Mutating a helical minibinder against the chemotaxis protein CheW

The starting design was a minibinder of 67 residues, folded into three helices, that lay with its second helix across strands of the chemotaxis protein CheW from Methanomicrobiales. All structures were computed, and whether a mutation helped or hurt binding was likewise a prediction that no experiment checked.

The target sequence was: MHDVVEFALGKENYALDIEYAREIVEMMPITPIPRAPHYLKGIINLRGEITNILDINQMLGISASTEFGGKKIIILSPEACGGENIGIIVDDVYSVIQIHEADIEHLGDSITELSGYIKGILQVSGRGLTEKKDEKNLLIWIDIYRLLSDLLGE

The starting binder sequence was: SEEREMLERIAERYYRENEKELKRKGVSLKTVKLNMGILYVFVRKEGLSEEELYERFKRFMERILSN

A model of the two together, with the target as the first chain:
């Protein structure tokens, strides 16, 4: 059994393991850093601490769409980021849900070799605490720890 | 489930009690519910009563809103 945060990037729905999420905050002005890498949108001051705001779309090979909704920031746990203060900008956050083994469709080794950041595909009904009507959704379950390790390690 | 209903009661109570500040900061009931779900996963093994969990959630949200 796993708990995950369900979120949107571009046209797809994703999930990350909840132990890597610390809190969800509303979009706020981000201070850009001149000449920063494309994945670093900038910084915010979160309760007196500088927090780096990252765009992970490129690492996932997708183009984000901002046309259809307000964005949110998922503040990541320090354990996911080697102690750094990191947030990721996403198109929306939908739910916190429990995943049972029966909901997991495991990917073959060849797919994991191509991406390396996808743990599997989740087939889930409804949306956690938001009480949406039951409907199966496909979520791309990402390995946020590995993604950030690769992104920030070089 | 009973846990889901409890968490929703806590989130909705918090929203009602703090609606003016939450609206001023653009924080929706949906976002309050999401953060209740996150907190619960980290504290559910502590055996908290509903009121103890509400007080924990209040402190959690006060920290979030202090930006």
């Amino acid at each position: 059994m796993h708990d995950v945060v369900e979120f949107a990037l571009g046209k797809e729905n994703y999930a990350l393991d909840i132990e890597y999420a610390r809190e969800i905050v509303e979009m706020m002005p981000i201070t850009p850093i001149p000449r920063a890498p494309h994945y670093l949108k900038g910084i915010i001051n979160l309760r007196g601490e500088i927090t780096n705001i990252l765009d992970i779309n490129q690492m996932l090979g997708i183009s984000a769409s901002t046309e259809f909704g307000g964005k949110k920031i998922i503040i990541l746990s320090p354990e996911a980021c080697g102690g750094e203060n990191i947030g990721i900008i996403v198109d929306d956050v939908y739910s916190v849900i429990q995943i049972h083994e029966a909901d997991i469709e495991h990917l073959g080794d060849s797919i994991t070799e191509l991406s390396g950041y996808i743990k599997g595909i989740l087939q889930v009904s409804g949306r956690g605490l938001t009480e949406k009507k039951d409907e199966k959704n496909l979520l791309i379950w990402i390995d946020i720890y590995r993604l950030l390790s690769d992104l920030l390690g070089e | 489930s009973e846990e889901r209903e409890m968490l929703e009661r806590i989130a909705e109570r918090y929203y009602r009690e703090n609606e003016k500040e939450l609206k001023r900061k653009g924080v929706s009931l949906k976002t309050v519910k999401l953060n209740m779900g996150i907190l619960y996963v980290f504290v559910r093994k502590e055996g908290l009563s509903e009121e103890e969990l509400y007080e924990r959630f209040k402190r959690f949200m006060e920290r979030i809103l202090s930006n």

At one end of the binder's second helix, Lys30 and Thr31 met the target's Asp92 and Glu26. In the middle, the binder's Leu34, Asn35 and Ile38 lay against CheW's Val93, Ser95, Glu23 and Ile24. Further along, its Val41, Phe42 and Arg44 reached the target's Ile18, Glu19 and Asp3. The first helix touched CheW around Leu129, and the binder's C-terminal end approached Arg47. Each design changed one binder residue in the running best and was compared with it.

The first design changed lysine 30 to leucine and was inferior by the score. The lysine had formed a salt bridge with the target's Asp92 and a hydrogen bond to the backbone of Val93. Leucine can make neither, and the complex could no longer be modelled reliably, which suggested that this polar site suited a hydrocarbon side chain poorly.

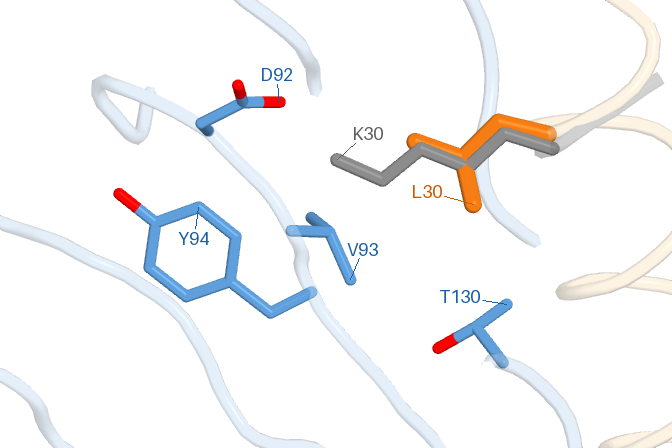
Lysine 30 to leucine near CheW's Asp92 and Val93, with the old side chain gray, the new one orange and target residues blue. Each close-up shows one of several predicted models, with close polar atoms joined by dashes; the discussion ignores those that don't recur across predictions.

Mutating glutamate 8 to proline, in the first helix, had a neutral predicted effect. The glutamate had only grazed the target's Glu131, whereas proline rested on Thr130, and the binder's Arg4, Leu7 and Lys33 gained contacts nearby. Proline tends to disturb helices, which may have offset these additions. The starting design remained the running best.

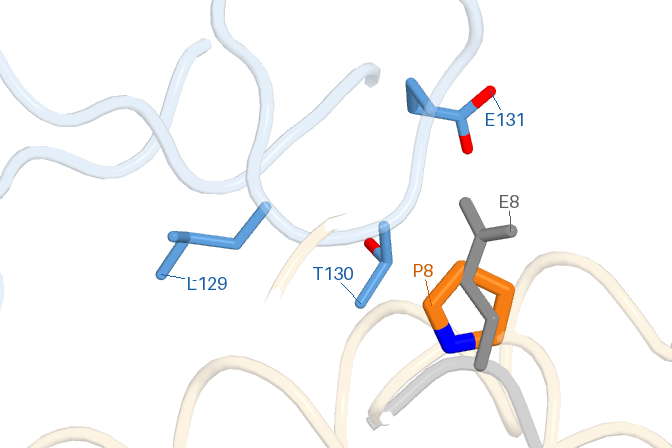
Glutamate 8 to proline beside the target's Thr130 and Glu131.

Changing arginine 4 to asparagine was favored by the calculation. The arginine, also in the first helix, had hydrogen-bonded to the backbone of CheW's Arg127, while the shorter asparagine made no lasting contact with the target. The contacts therefore did not explain the gain. This design became the running best.

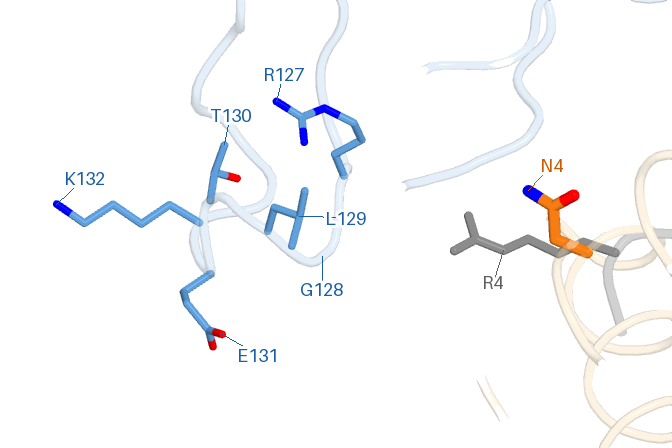
Arginine 4 to asparagine, with target residues Arg127 through Lys132.

The mutation of valine 41 to isoleucine was predicted to be severely damaging. Valine had fitted against the target's Asp3 and Ile18, but with isoleucine no dependable binding mode emerged. The two differ by just one carbon, so the second helix probably had little room to spare here.

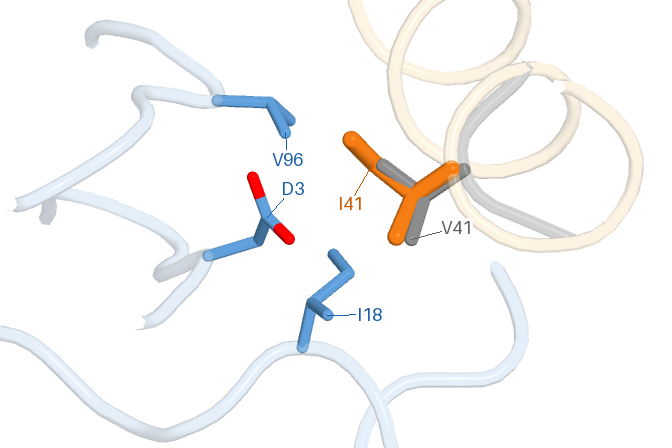
Valine 41 to isoleucine near CheW's Asp3, Ile18 and Val96.

With threonine 31 changed to lysine, the design was far inferior by the score. Threonine had both packed against the target's Glu26 and hydrogen-bonded to it. Lysine might seem a natural partner for glutamate, yet the binder's placement became uncertain. A long side chain may have been unable to fit where a short hydroxyl group had served.

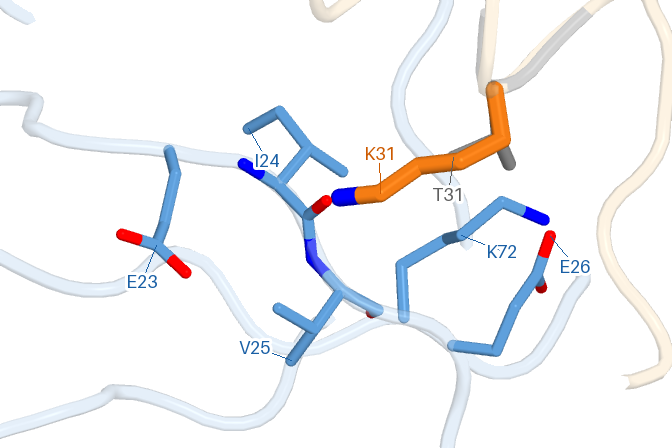
Threonine 31 to lysine, overlaid on the earlier design's pose, near the target's Glu26 and Lys72.

For arginine 44 to glutamine, the predicted effect was negative. Arginine had formed a salt bridge from the far end of the second helix to CheW's Asp3. Glutamine, shorter and uncharged, scarcely reached the aspartate, and the lost ion pair was the likely cost.

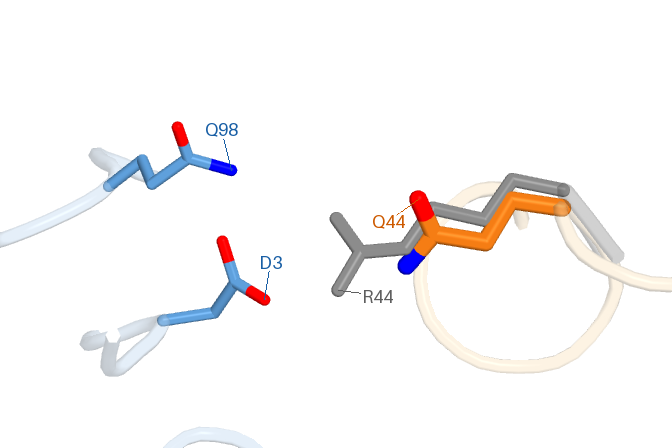
Arginine 44 to glutamine, with the target's Asp3 and Gln98.

The next design changed arginine 44 to lysine, and the calculation disfavored it. Lysine kept the salt bridge to the target's Asp3, so positive charge alone was apparently insufficient. Arginine's flat guanidinium group can engage both oxygens of a carboxylate, a geometry that may have mattered here.

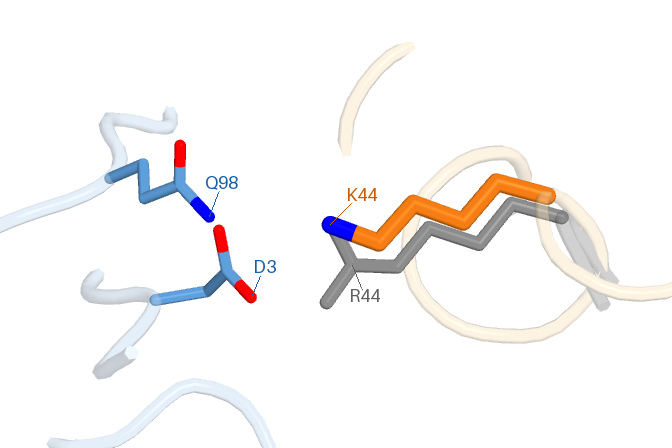
Arginine 44 to lysine, with the target's Asp3 and Gln98.

Replacing isoleucine 38 with threonine had a strongly negative predicted effect. Isoleucine had lain against CheW's Glu23 and Ile24 at the center of the interface, and the mutant could not be placed with confidence. Threonine keeps the branched shape but is smaller and carries a hydroxyl, which is costly to bury without a partner.

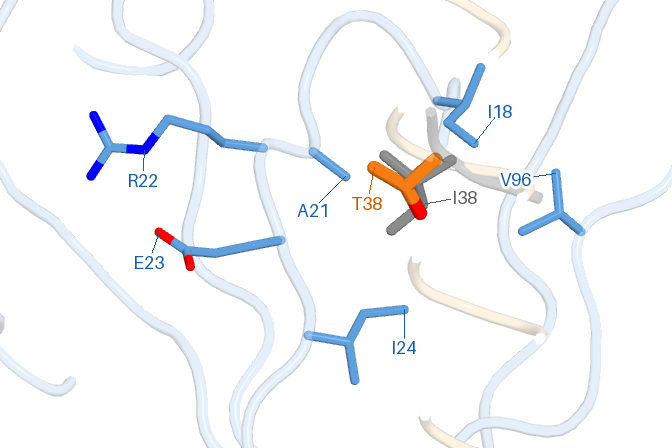
Isoleucine 38 to threonine among CheW's Ile18, Glu23, Ile24 and Val96.

The change of leucine 34 to lysine was heavily disfavored by the calculation. In the running best, leucine covered the target's Ile24, Val93 and Ser95. Lysine left the modelled complex without a reliable arrangement, presumably because it forced a charge onto a largely nonpolar patch.

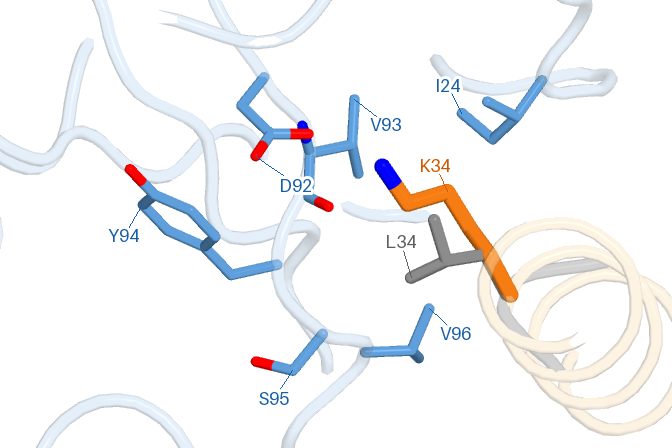
Leucine 34 to lysine, superimposed on the earlier design's pose, with the target's Ile24, Val93 and Ser95.

A design with arginine 63 mutated to isoleucine, in the third helix, was inferior by the score. Arginine had sat close to the like charges of CheW's Arg22 and Arg47, but it also packed against Arg47 and formed a salt bridge with Glu23. Isoleucine kept only the packing. Relief from repulsion seemingly did not repay what the arginine had provided.

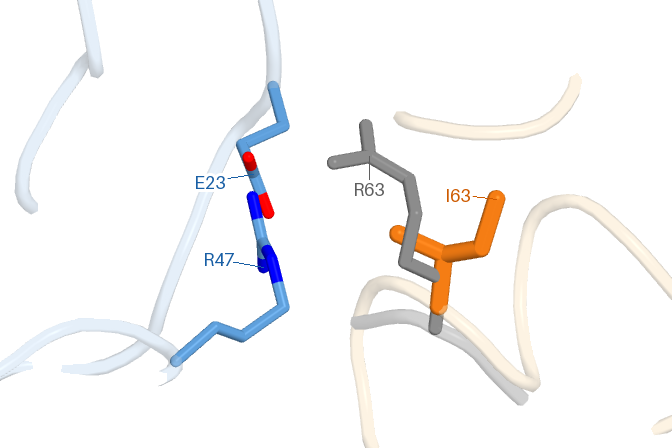
Arginine 63 to isoleucine beside the target's Glu23 and Arg47.

Mutating phenylalanine 42 to lysine was predicted to be highly advantageous. The aromatic ring had leaned on the target's Glu19, whereas lysine donated a hydrogen bond to the backbone of Ala21. A flexible, positive side chain plausibly suited this acidic neighborhood better. The binder's Arg63 also lost both its close approach to CheW's Arg22 and its salt bridge with Glu23. Lys42 joined Asn4 in the running best.

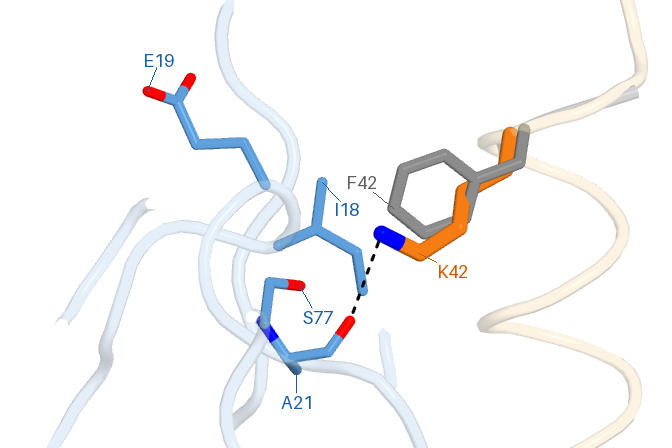
Phenylalanine 42 to lysine near CheW's Ile18, Glu19 and Ala21.

When leucine 34 was changed to glutamine, the predicted effect was negative. Leucine had been resting on the target's Val93 and Ser95. Glutamine packed against Ile24 and Val93 and hydrogen-bonded to the Val93 backbone, while the binder's Lys30 lost its own bond to that backbone. The binder's Thr31 gained a hydrogen bond to CheW's Lys72, and Arg63 again neared CheW's Arg22. As with lysine, a polar group seemed a poor substitute for leucine.

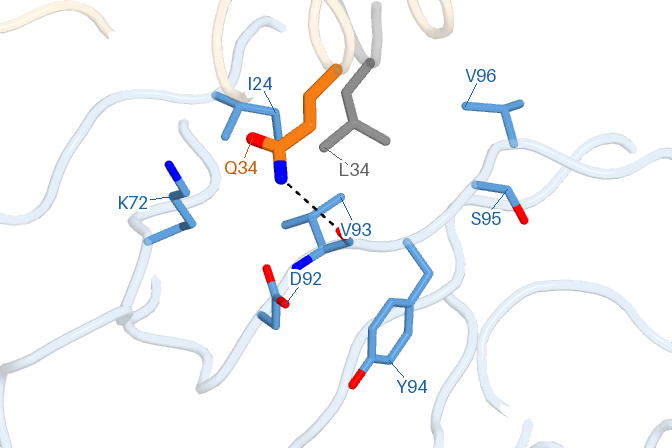
Leucine 34 to glutamine, with the target's Ile24, Val93 and Ser95.

The design carrying valine 41 to alanine was superior by the score. Alanine still touched CheW's Asp3 and Ile18, and the neighboring Lys42 of the binder now packed against Ile18 too. Taken with the isoleucine result, this suggested that a smaller side chain let the helix settle more comfortably. Ala41 was carried forward in the running best.

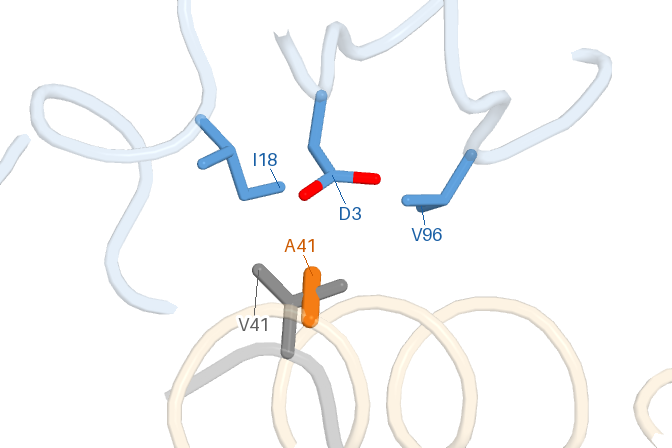
Valine 41 to alanine near CheW's Asp3, Ile18 and Val96.

Changing isoleucine 38 to leucine was predicted to be tolerated. Isoleucine had contacted the target's Ile18, Glu23 and Ile24, and leucine exchanged Ile24 for Ala21. The binder's Lys42 switched from packing on Ile18 to bonding with its backbone, and Arg63 regained its mixed charge contacts. The site appeared to accept another hydrophobic shape, but the running best was unchanged.

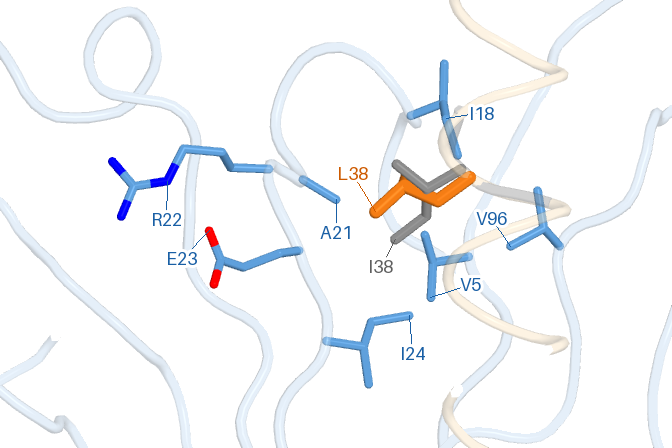
Isoleucine 38 to leucine among the target's Ile18, Ala21, Glu23 and Ile24.

For asparagine 35 to valine, the calculation strongly disfavored the mutant. Asparagine had rested on CheW's Ile24 and hydrogen-bonded to its backbone. Valine cannot supply that bond and is an awkward helix residue, and no trustworthy pose was found. The amide had probably helped fix the helix against the strand.

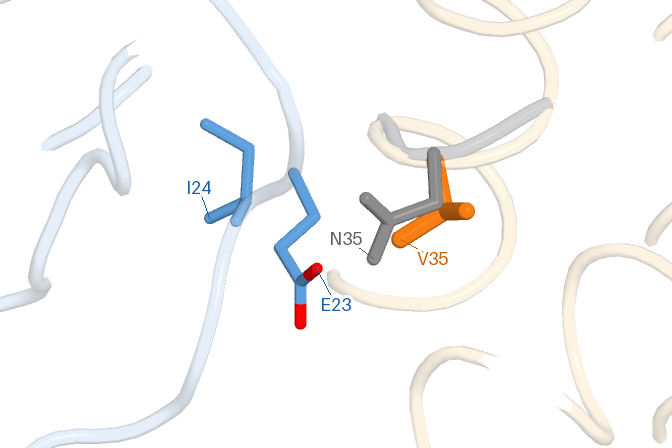
Asparagine 35 to valine, laid onto the earlier design's pose, beside the target's Glu23 and Ile24.

Mutating arginine 44 to methionine gave a design far inferior by the score. The salt bridge to the target's Asp3 gave way to a glancing touch, the binder's Lys42 stopped packing against CheW's Ile18, and Arg63 returned toward CheW's Arg22 and Glu23. Length without charge or hydrogen-bond donors evidently served the aspartate poorly.

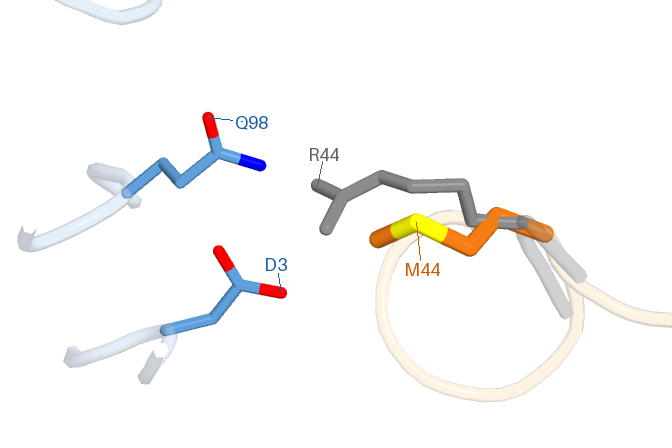
Arginine 44 to methionine, with the target's Asp3 and Gln98.

Changing asparagine 4 to arginine, which restored the original residue, was neutral by the score. Where asparagine had no stable contact, arginine packed against CheW's Gly128 and hydrogen-bonded to its backbone. Asn4 stayed in the running best, although its earlier advantage now looked uncertain or dependent on the rest of the sequence.

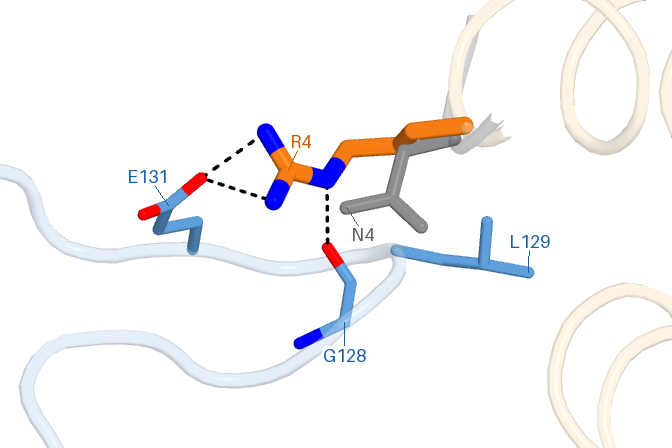
Asparagine 4 to arginine near the target's Gly128, Leu129 and Glu131.

The charge reversal of lysine 30 to glutamate was predicted to be tolerated. The bonds to CheW's Asp92 and Val93 were lost, and glutamate sat near the like charge of Asp92, but it formed salt bridges with the target's Lys72 and Lys132. The binder's Arg63 also approached CheW's Arg22. Partners of both signs were thus within reach, which could explain why glutamate fared better than leucine had. Lys30 was retained.

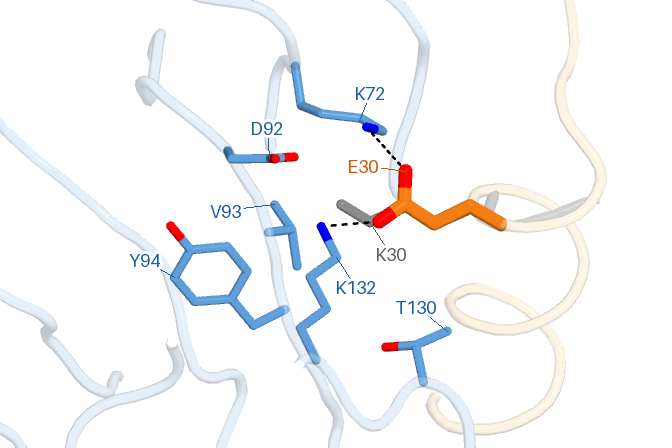
Lysine 30 to glutamate among CheW's Lys72, Asp92 and Lys132.

With isoleucine 38 changed to valine, the predicted effect was negligible. Valine kept the contact with the target's Ile18 but gave up Glu23 and Ile24. Elsewhere in the binder, Lys42 left Ile18, Asn4 bonded to the backbone of CheW's Gly128, and Lys30 and Arg63 drew near like charges. Valine is about the size of threonine, so polarity was the likelier fault in that earlier design, though the backgrounds differed. Ile38 was kept.

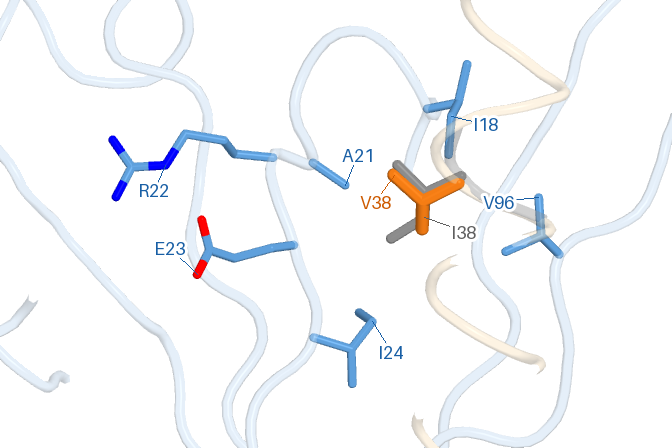
Isoleucine 38 to valine among the target's Ile18, Glu23 and Ile24.

The best design overall combined arginine 4 to asparagine, phenylalanine 42 to lysine and valine 41 to alanine. It was far superior to the start by the score, and its interface was modelled with confidence.

Its sequence was: SEENEMLERIAERYYRENEKELKRKGVSLKTVKLNMGILYAKVRKEGLSEEELYERFKRFMERILSN

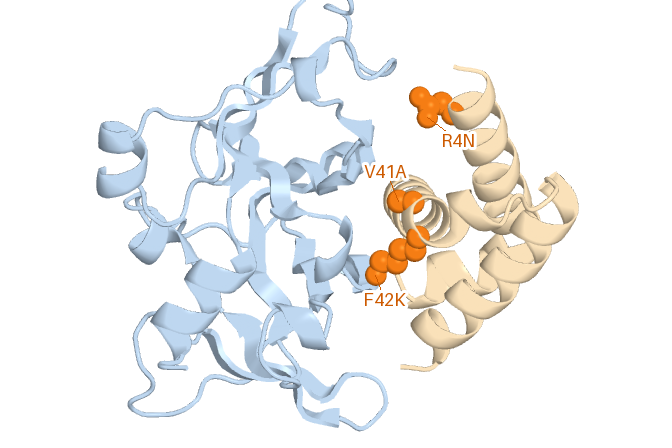
The final complex, with CheW pale blue, the binder pale orange and the side chains that differ from the start as orange spheres.

The predictions favored a binder that gripped CheW mainly through its second helix. At the center they called for hydrophobic side chains: leucine at position 34 over the target's Ile24, Val93 and Ser95, and isoleucine, leucine or valine at 38 near Ile18. Position 41 did best with a small alanine against CheW's Asp3 and Ile18. Around this core, the calculations preferred the binder's Thr31 for the target's Glu26, Asn35 for the Ile24 backbone, Lys42 for the Ala21 backbone and Arg44 for Asp3. Position 30 accepted a charge of either sign, and the first helix showed no consistent preference.

The changes predicted to be worth avoiding were polar groups at 34 or 38, extra bulk at 41, lysine at 31, hydrophobic replacements at 30, 35 or 63, and every substitute tried for Arg44, even one that kept its charge.